The starting design is an antibody Fv that sits against a mostly helical face of the SAM domain of human ephrin type-A receptor 2.

Target sequence: VPFRTVSEWLESIKMQQYTEHFMAAGYTAIEKVVQMTNDDIKRIGVRLPGHQKRIAYSLLGLKDQ

Starting design: VH: QVELVQSGAEVKKPGESLKISCKGSGYIFTNYGIGWVRQAPGKGLEWMGEIIPEFDMIEYSPSFQGQVTISADKSISTAYLQWSSLKASDTAMYYCARVHPIYKAMDYWGQGTLVTVSS VL: DIALTQPASVSGSPGQSITISCTGTSSGVRNLKYLSWYQQHPGKAPKLMIYEVSKRASGVSNRFSGSKSGNTASLTISGLQAEDEADYYCSSVDEEKMTTVFGGGTKLTVL

Modelled complex:
Amino acid sequence: VPFRTVSEWLESIKMQQYTEHFMAAGYTAIEKVVQMTNDDIKRIGVRLPGHQKRIAYSLLGLKDQ
Amino acid sequence: QVELVQSGAEVKKPGESLKISCKGSGYIFTNYGIGWVRQAPGKGLEWMGEIIPEFDMIEYSPSFQGQVTISADKSISTAYLQWSSLKASDTAMYYCARVHPIYKAMDYWGQGTLVTVSS
Amino acid sequence: DIALTQPASVSGSPGQSITISCTGTSSGVRNLKYLSWYQQHPGKAPKLMIYEVSKRASGVSNRFSGSKSGNTASLTISGLQAEDEADYYCSSVDEEKMTTVFGGGTKLTVL
């Protein structure tokens, strides 16, 4: 498993600014994060399209493992 | 084996609509992105945009925003590129390509769909 | 305008080595982390040759190599062969805009 925590994962893609957004919404483990939809990403407060896309592609990479 | 098969060549008149398709096989369709690339006759490659089908997340090149619609149907592993009103300047070869989620390269390409728009 | 700049053409003789450059001109592509190279023969779809600057795609001859210095990536073809005559495109992601860009392409002629 390449990442133990959501924080480690977000740091790897330089999106650590969103760690509290994920935690507050209950996305506290990689297993929950890989189930997120586009609407989930927007709902927790990731508003910039570039950040949304970076997160989305990283989620695909996590699922491909 | 990974394969992207595009719909056949089209001959259209200005003002007509068109939807072309790109069907992926030999891989898990929802694990990758699909990009669309235009090549006008004798010209280079132009990235038009891409879709991440798993998330229905669509990004357009600024040059093509509002000019085309990109979509996908996950149930049949197919991506689409669509015009509501074709122009003569839309005459080009259109490729789809699979986008690798980690290294962001287009590792497999469709055969291309030639679209000719003339009055 | 174009964020990746390539020479319009290069040429070489069989057996020689040639290099095609690709220079990033916007802040989002300056790092060239996702830089890839594509080969396109006339009438054919492009083929991925190099990804992540220097990694060879499956089935691609070790005569093809990629490198980077600063904001310029290079594709080097050693032992030039007639079949290498094609158009070559670099591509990368503009991380600021999260869009993909292609260079203008380079026609390689084998003389």
């Amino acid at each position: 498993v390449p990442f133990r925590t959501v924080s480690e994962w977000l740091e790897s893609i330089k999106m650590q600014q969103y760690t509290e957004h994920f935690m507050a919404a209950g996305y506290t483990a990689i297993e929950k994060v890989v189930q997120m939809t586009n609407d989930d990403i927007k709902r927790i407060g990731v508003r910039l399209p570039g950040h949304q896309k970076r997160i989305a592609y990283s989620l695909l990479g996590l699922k491909d493992q | 084996q990974v394969e992207l098969v595009q719909s056949g060549a089209e001959v259209k008149k200005p003002g007509e609509s068109l939807k072309i398709s790109c069907k992926g096989s030999g891989y898990i369709f929802t694990n990758y992105g699909i990009g669309w690339v235009r090549q006008a006759p004798g010209k280079g490659l132009e990235w038009m945009g891409e879709i991440i089908p798993e998330f229905d997340m669509i990004e357009y090149s600024p040059s093509f925003q509002g000019q085309v619609t990109i979509s996908a149907d996950k149930s049949i592993s197919t991506a689409y590129l669509q015009w509501s009103s074709l122009k003569a300047s839309d005459t080009a070869m259109y490729y789809c390509a699979r986008v690798h989620p980690i290294y962001k390269a287009m590792d497999y390409w469709g055969q291309g769909t030639l679209v000719t728009v003339s009055s | 305008d174009i964020a990746l700049t390539q020479p319009a053409s290069v040429s070489g003789s069989p057996g020689q080595s040639i290099t095609i450059s690709c220079t990033g001109t916007s802040s989002g592509v300056r790092n060239l982390k996702y830089l890839s190279w594509y080969q396109q023969h006339p009438g054919k779809a492009p083929k991925l040759m190099i990804y992540e600057v220097s990694k060879r795609a499956s089935g691609v001859s070790n005569r093809f190599s990629g490198s980077k210095s600063g904001n310029t990536a290079s594709l080097t073809i050693s032992g030039l062969q007639a079949e290498d005559e094609a158009d070559y495109y670099c591509s990368s992601v503009d991380e600021e805009k999260m869009t993909t860009v292609f260079g203008g392409g380079t026609k390689l002629t084998v003389l």

Every structure and binding outcome here is computed rather than measured. Numbering runs sequentially along each chain. Binder residues are marked HC (heavy chain) or LC (light chain), and unmarked residues belong to the target.

In CDR-H2, HC E50 and HC E54 form salt bridges with target K53 and K63, while HC F55 and HC M57 cover the surface around N38 and A56. CDR-H3 gathers around Y57, and CDR-L3 reaches G50, K53 and R54. Each candidate is built on and compared with the baseline, the best design so far.

Is complex formation predicted to be favoured or disfavoured by HC I52F, HC E59R and LC M98E? HC I52 rests on Y57, HC E59 grazes K53, and LC M98 meets G50, K53 and R54. Strongly disfavoured, with no reliable pose. Placing arginine near the positive K53 may contribute, though the swaps cannot be separated.

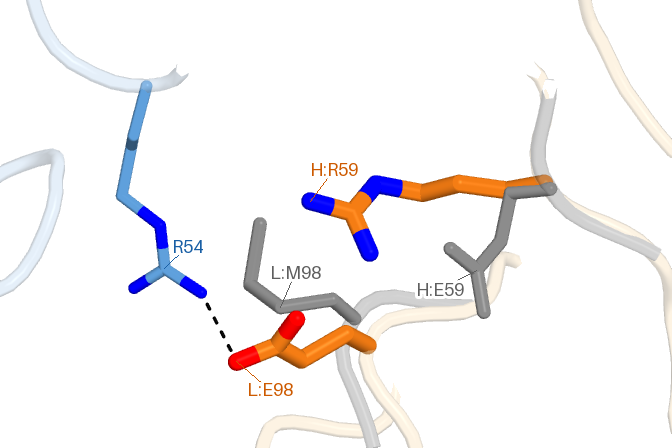
LC M98E and HC E59R with target R54, the old binder overlaid on the new pose (old side chains gray, new orange, target blue). Dashes in these pictures mark polar contacts in a single prediction; a bond that most other predictions lack is treated as absent in the text.

Does predicted binding rise after HC G33I, HC M57H and LC M98S? HC G33 brushes Y57, HC M57 lies across N38, Q52, K53 and A56, and LC M98 covers G50 and R54. No, it falls, and the pose is uncertain. Exchanging flexible, nonpolar methionines for polar residues may sacrifice useful packing.

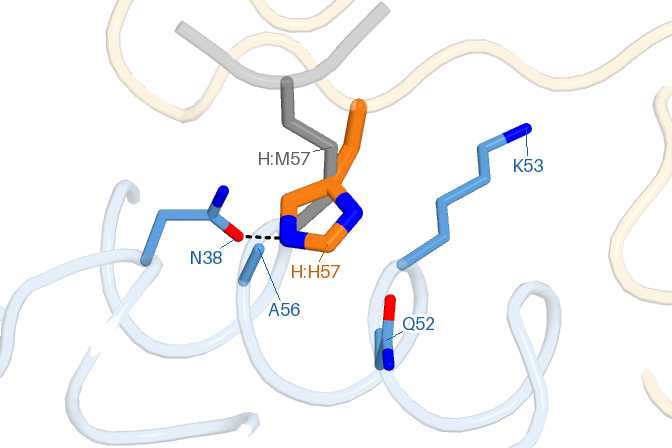
HC M57H with target N38, Q52, K53 and A56.

Would a candidate with HC E50Q, HC F55L and LC E95Y be expected to bind more weakly or more strongly? The glutamates pair with K53 and R54 respectively, and HC F55 nestles among T37, N38, A56, L59 and L60. Far more weakly, most likely. No dependable pose emerges, plausibly because two charge pairs and an aromatic ring go at once.

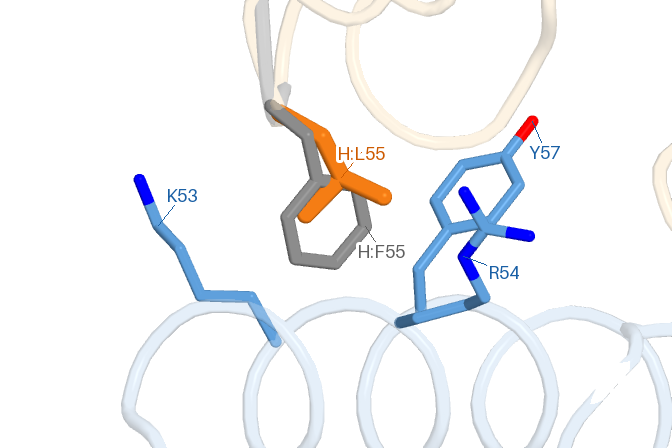
HC F55L with target K53, R54 and Y57, the old binder overlaid on the new pose.

Does the candidate with HC F55W, HC V99M and HC P101F outperform the baseline in modelled binding? HC F55 occupies the patch by L59, HC V99 touches Y57, and HC P101 touches Y57 and L60. No, it underperforms badly and cannot be placed with confidence. All three side chains grow, so crowding is a reasonable guess.

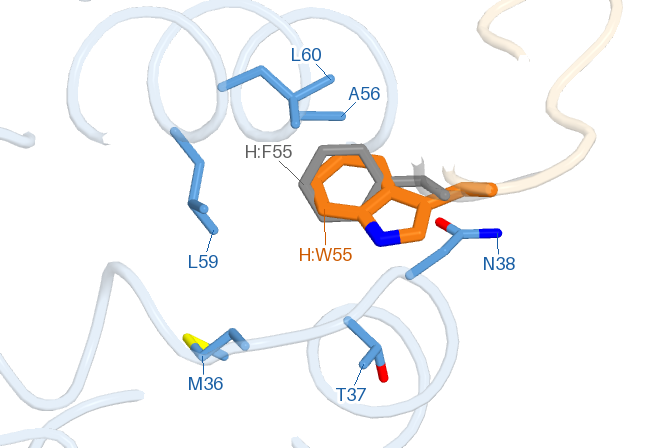
HC F55W with target M36, T37, N38, A56, L59 and L60.

Does LC E96D, at a position with no lasting target contact, make the modelled binder stickier? No, it is about equally sticky, and the swap is dropped. The shorter acid also stays clear of the target, and a new hydrogen bond from HC N31 to D64 brings no evident benefit.

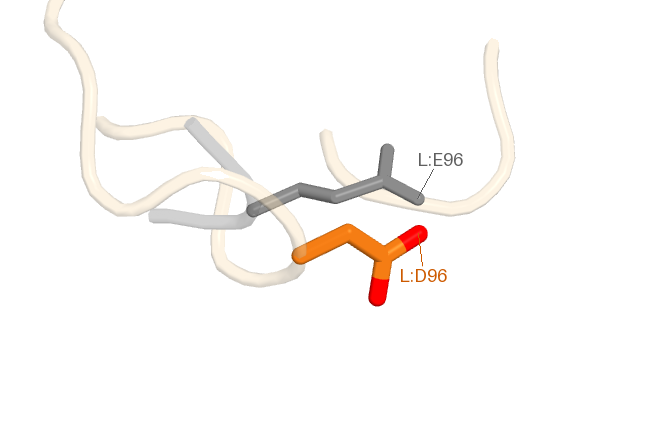
LC E96D, with no target residue near enough to draw.

Are HC I52Y and LC E95Y a help, a hindrance or neither for predicted binding? The isoleucine leans on Y57, and the glutamate pairs with R54. A large hindrance, leaving no trustworthy pose. Added bulk beside Y57, the removal of a charge partner for R54, or both could be responsible.

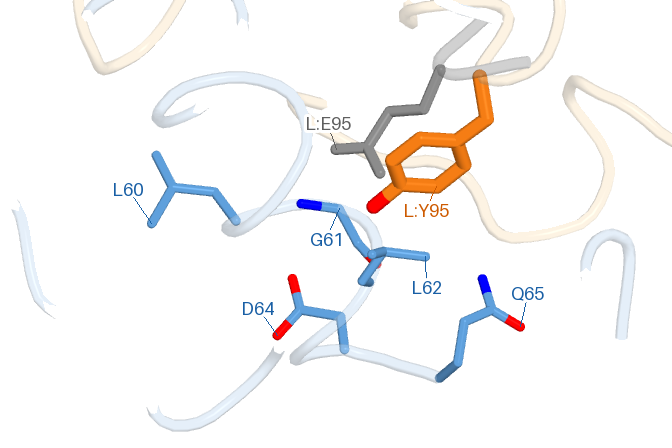
LC E95Y with target L60, G61, L62, D64 and Q65, the old binder overlaid on the new pose.

Do HC N31K, HC E54D and HC F55H favour or disfavour the computed complex? HC N31 skims L60 and D64, HC E54 touches L60 and pairs with K63, and HC F55 covers the neighbouring patch. They strongly disfavour it, and the pose is unresolved. Aspartate may fall short of K63, and histidine may be too polar for the leucines.

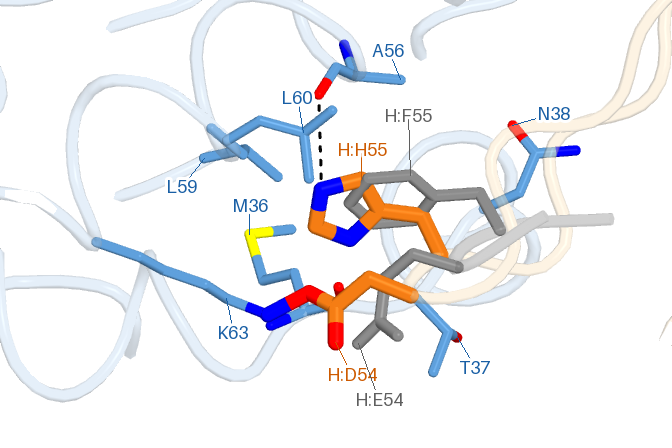
HC F55H and HC E54D with target residues including N38, L59, L60 and K63.

Is binding expected to rise after HC K104L, LC N31D and LC M98F? HC K104 lies against Y57, LC N31 has no regular partner, and LC M98 covers G50 and R54 while its backbone hydrogen-bonds to K53. Yes, it rises sharply, and this candidate becomes the baseline.

HC L104 and LC F98 keep their predecessors' contacts, and LC D31 gains a salt bridge to K14. Elsewhere, HC E59 pairs with K53 and LC Y34 hydrogen-bonds to R54. Leucine plausibly suits the Y57 ring without bringing positive charge to a basic surface, and aspartate complements K14, but no single swap can take the credit.

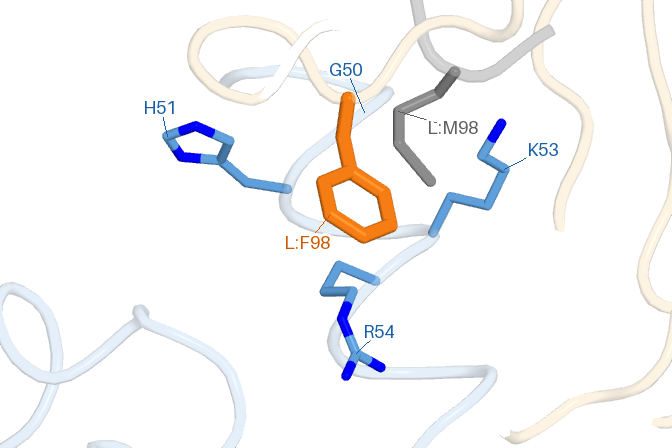
LC M98F with target G50, H51, K53 and R54.

Would HC I52L, replacing a residue that now touches K53, A56, Y57 and L60, weaken or strengthen predicted binding? It probably weakens it, so isoleucine stays. Leucine keeps all those neighbours except K53, while the salt bridge from HC E54 to K63 disappears. Its different branching may nudge the loop.

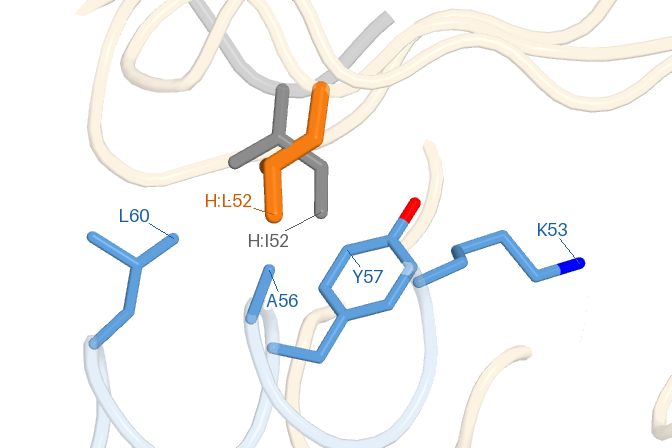
HC I52L with target K53, A56, Y57 and L60.

Is the candidate with HC M57Y, HC E59T and HC V99N predicted to outperform the baseline? HC M57 contacts N38, P49, Q52 and K53, HC E59 pairs with K53, and HC V99 abuts Y57. No, it probably underperforms. The tyrosine hydrogen-bonds to Q52 and the P49 backbone, the threonine to K53, and the asparagine to Y57. These bonds may not repay the salt bridges lost at HC 59 and LC D31, since polar groups must shed water to form them.

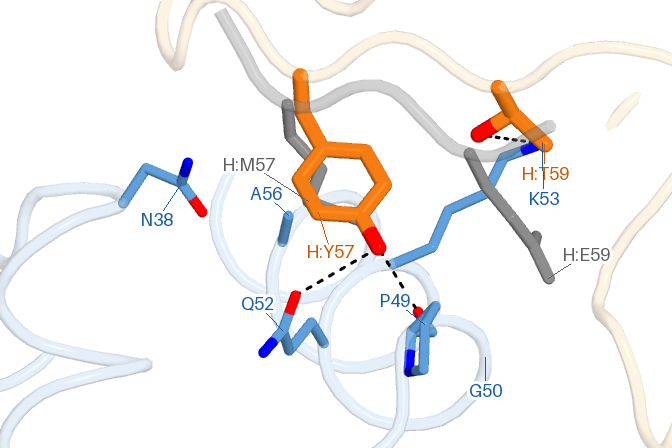
HC M57Y and HC E59T with target residues including P49, Q52 and K53.

Do HC E50S and HC I52M make the modelled binder stickier? HC E50 pairs with K53 and hydrogen-bonds to Y57, while HC I52 touches both, plus A56 and L60. No, less sticky. Methionine retains most of the packing, but serine holds no contact and the pose shifts, suggesting that the glutamate acts as an anchor.

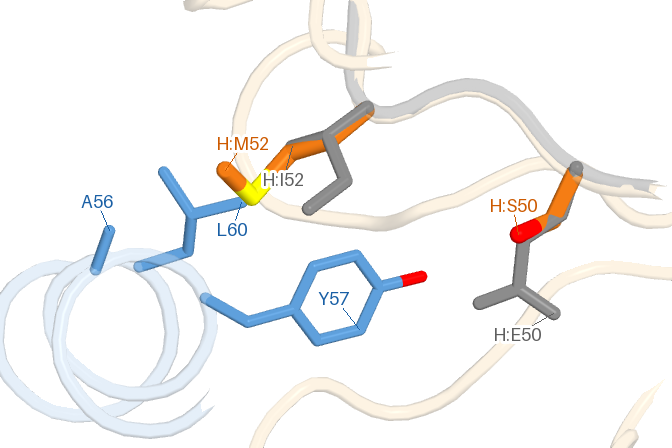
HC I52M and HC E50S with target A56, Y57 and L60, the old binder overlaid on the new pose.

What is the verdict on LC F98Y, whose old ring lies on G50 and R54: a predicted help, a hindrance or neither? Neither, really, and the baseline stands. Tyrosine adds a hydrogen bond to the I13 backbone and reaches M15 and H51. LC E95 loses a salt bridge to K14, which may offset those gains.

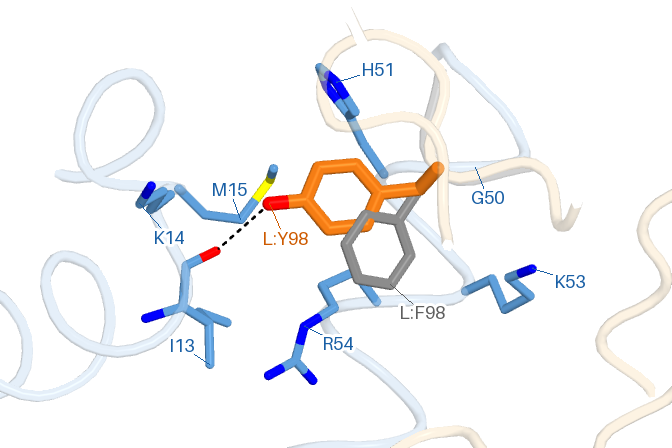
LC F98Y with target residues including I13, M15, G50, H51 and R54.

Is the modelled complex favoured or disfavoured by LC F98M, which exchanges that same ring on G50 and R54 for the original methionine? Favoured, and this becomes the baseline. Methionine fits against G50, K53 and R54, and LC E95 regains its salt bridge to R54, although HC E59 loses its own to K53. The earlier three-swap gain therefore seems to owe more to HC K104L, LC N31D or both.

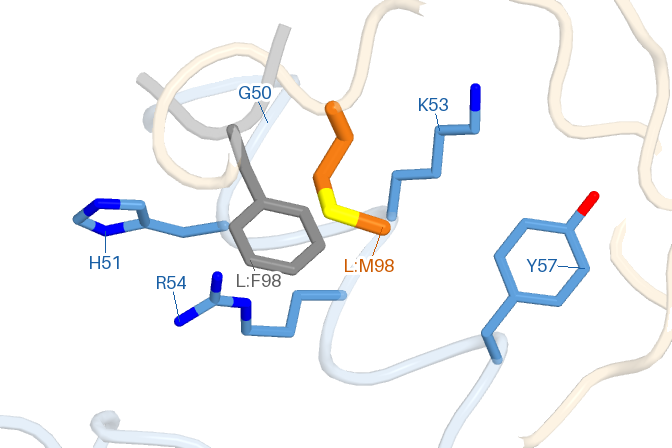
LC F98M with target G50, H51, K53, R54 and Y57.

Does computed binding rise after HC I52L and LC G28N? HC I52 now rests on Y57 and L60, and LC G28 has no stable contact. No, it falls. Leucine adds A56 and asparagine finds no partner, while HC P101 leaves Y57 and LC E95 loses its salt bridge to R54. Given its earlier showing alone, the leucine is the likelier cause.

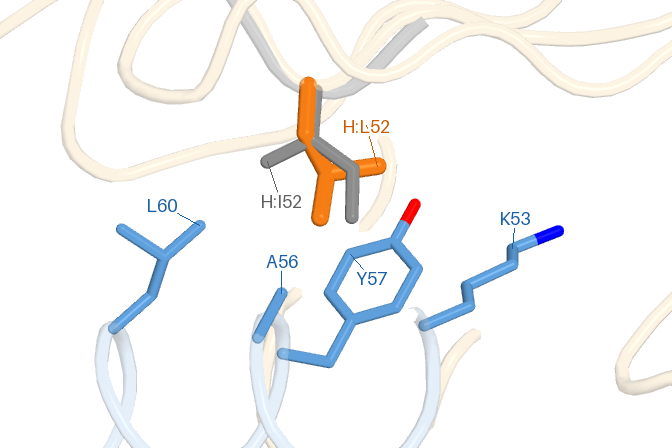
HC I52L with target K53, A56, Y57 and L60.

Would HC F55T with HC M57D give weaker or stronger predicted binding? HC F55 spans T37, N38, A56, L59 and L60, and HC M57 meets Q52, K53 and A56. Weaker, most likely. Threonine loses touch with the target, aspartate keeps only K53, and in the shifted pose HC E50 no longer pairs with K53. Small polar residues apparently cannot cover this surface.

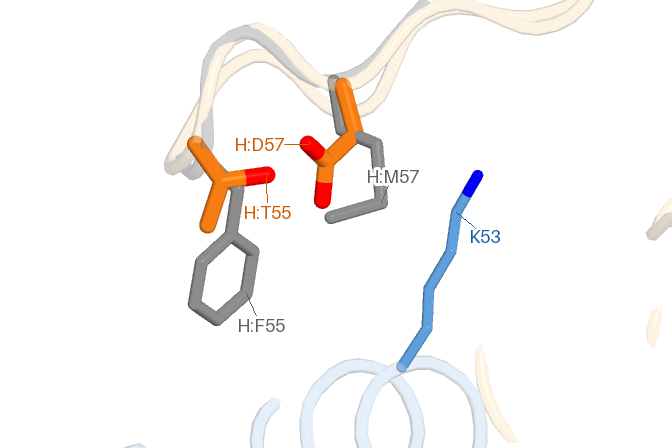
HC F55T and HC M57D with target K53, the old binder overlaid on the new pose.

Does LC T99S, replacing a threonine with no consistent contact, outperform the baseline in predicted binding? No, they perform alike, so the swap is set aside. Serine just grazes K53. HC E59 gains a salt bridge to K53 while LC E96 loses a hydrogen bond to H51, perhaps an even trade.

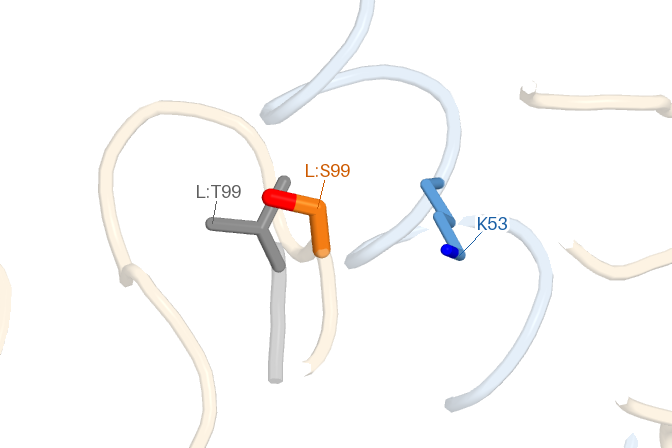
LC T99S with target K53.

Is HC N31W, at a residue that only brushes L60, expected to make the binder stickier? No, about equally sticky, and asparagine stays. Tryptophan settles against D64, but a large ring probably gains little from an acidic residue at the rim, and LC E95 loses its salt bridge to R54.

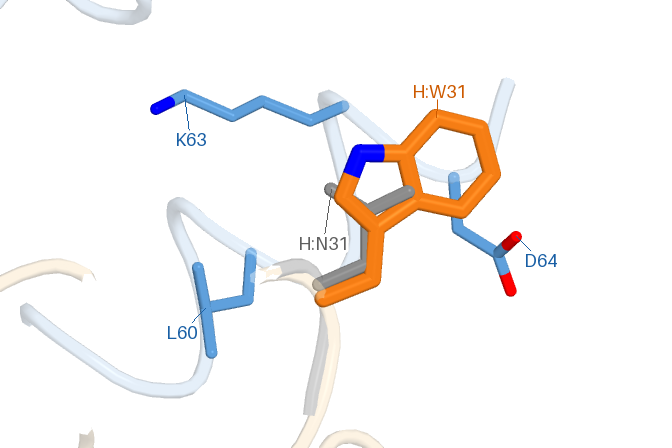
HC N31W with target L60, K63 and D64.

Do HC V99T, HC L104K and LC K33E help or hinder predicted binding? Both heavy-chain residues press on Y57, and LC K33 skims S12. They hinder it greatly. Threonine and lysine still touch Y57, the glutamate finds no partner, and links from LC E95 to R54 and LC E96 to H51 are lost. Y57 may prefer nonpolar neighbours at these positions, although no swap is isolated.

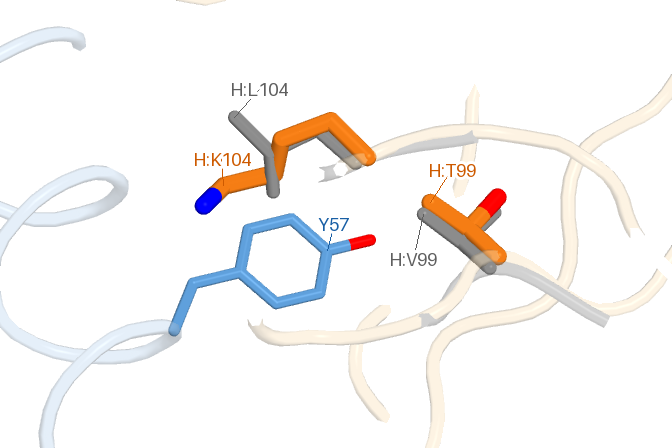
HC L104K and HC V99T with target Y57.

Is complex formation predicted to be favoured or disfavoured by LC M98F with LC T99S? The methionine lies against G50, K53 and R54, and the threonine has no settled contact. Favoured, and both swaps are kept. The ring now meets K53, R54 and Y57, serine grazes K53, and HC E59 regains its salt bridge to K53. Phenylalanine alone fares worse than methionine and serine alone changes little, so the two appear to cooperate, perhaps because the smaller neighbour lets the ring reach Y57.

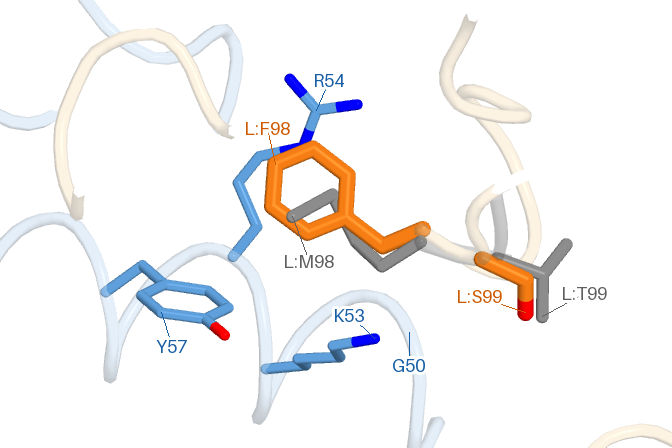
LC M98F and LC T99S with target G50, K53, R54 and Y57.

This candidate is the best overall. It carries HC K104L, LC N31D, LC M98F and LC T99S, has a confidently modelled interface, and is predicted to bind far better than the start.

Final design: VH: QVELVQSGAEVKKPGESLKISCKGSGYIFTNYGIGWVRQAPGKGLEWMGEIIPEFDMIEYSPSFQGQVTISADKSISTAYLQWSSLKASDTAMYYCARVHPIYLAMDYWGQGTLVTVSS VL: DIALTQPASVSGSPGQSITISCTGTSSGVRDLKYLSWYQQHPGKAPKLMIYEVSKRASGVSNRFSGSKSGNTASLTISGLQAEDEADYYCSSVDEEKFSTVFGGGTKLTVL

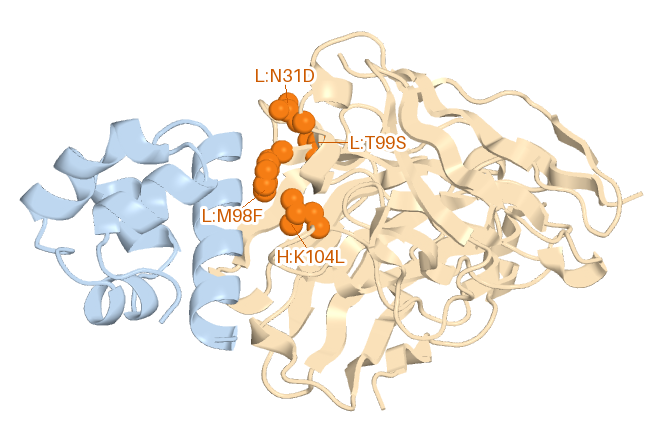
The whole final complex, target pale blue and binder pale orange, with changed side chains as orange spheres.

The predictions favour a binder that surrounds target Y57 with nonpolar side chains: isoleucine at HC 52, valine at HC 99, leucine at HC 104, and phenylalanine at LC 98 provided serine follows it. HC P101 and HC I102 extend that cover towards G61, while aromatic HC F55 and flexible HC M57 fill the surface around A56. Acids suit the target's basic residues, with HC E50 and HC E59 facing K53, HC E54 facing K63, and LC E95 facing R54. LC D31 is retained, though its salt bridge to K14 is not among the final contacts.

The predictions discourage removing those acids, shrinking HC F55, replacing HC I52 even with leucine, and putting bulky or polar heavy-chain residues around Y57, although most of that evidence comes from combined swaps. Extra hydrogen bonds or rim contacts alone bring no predicted gain.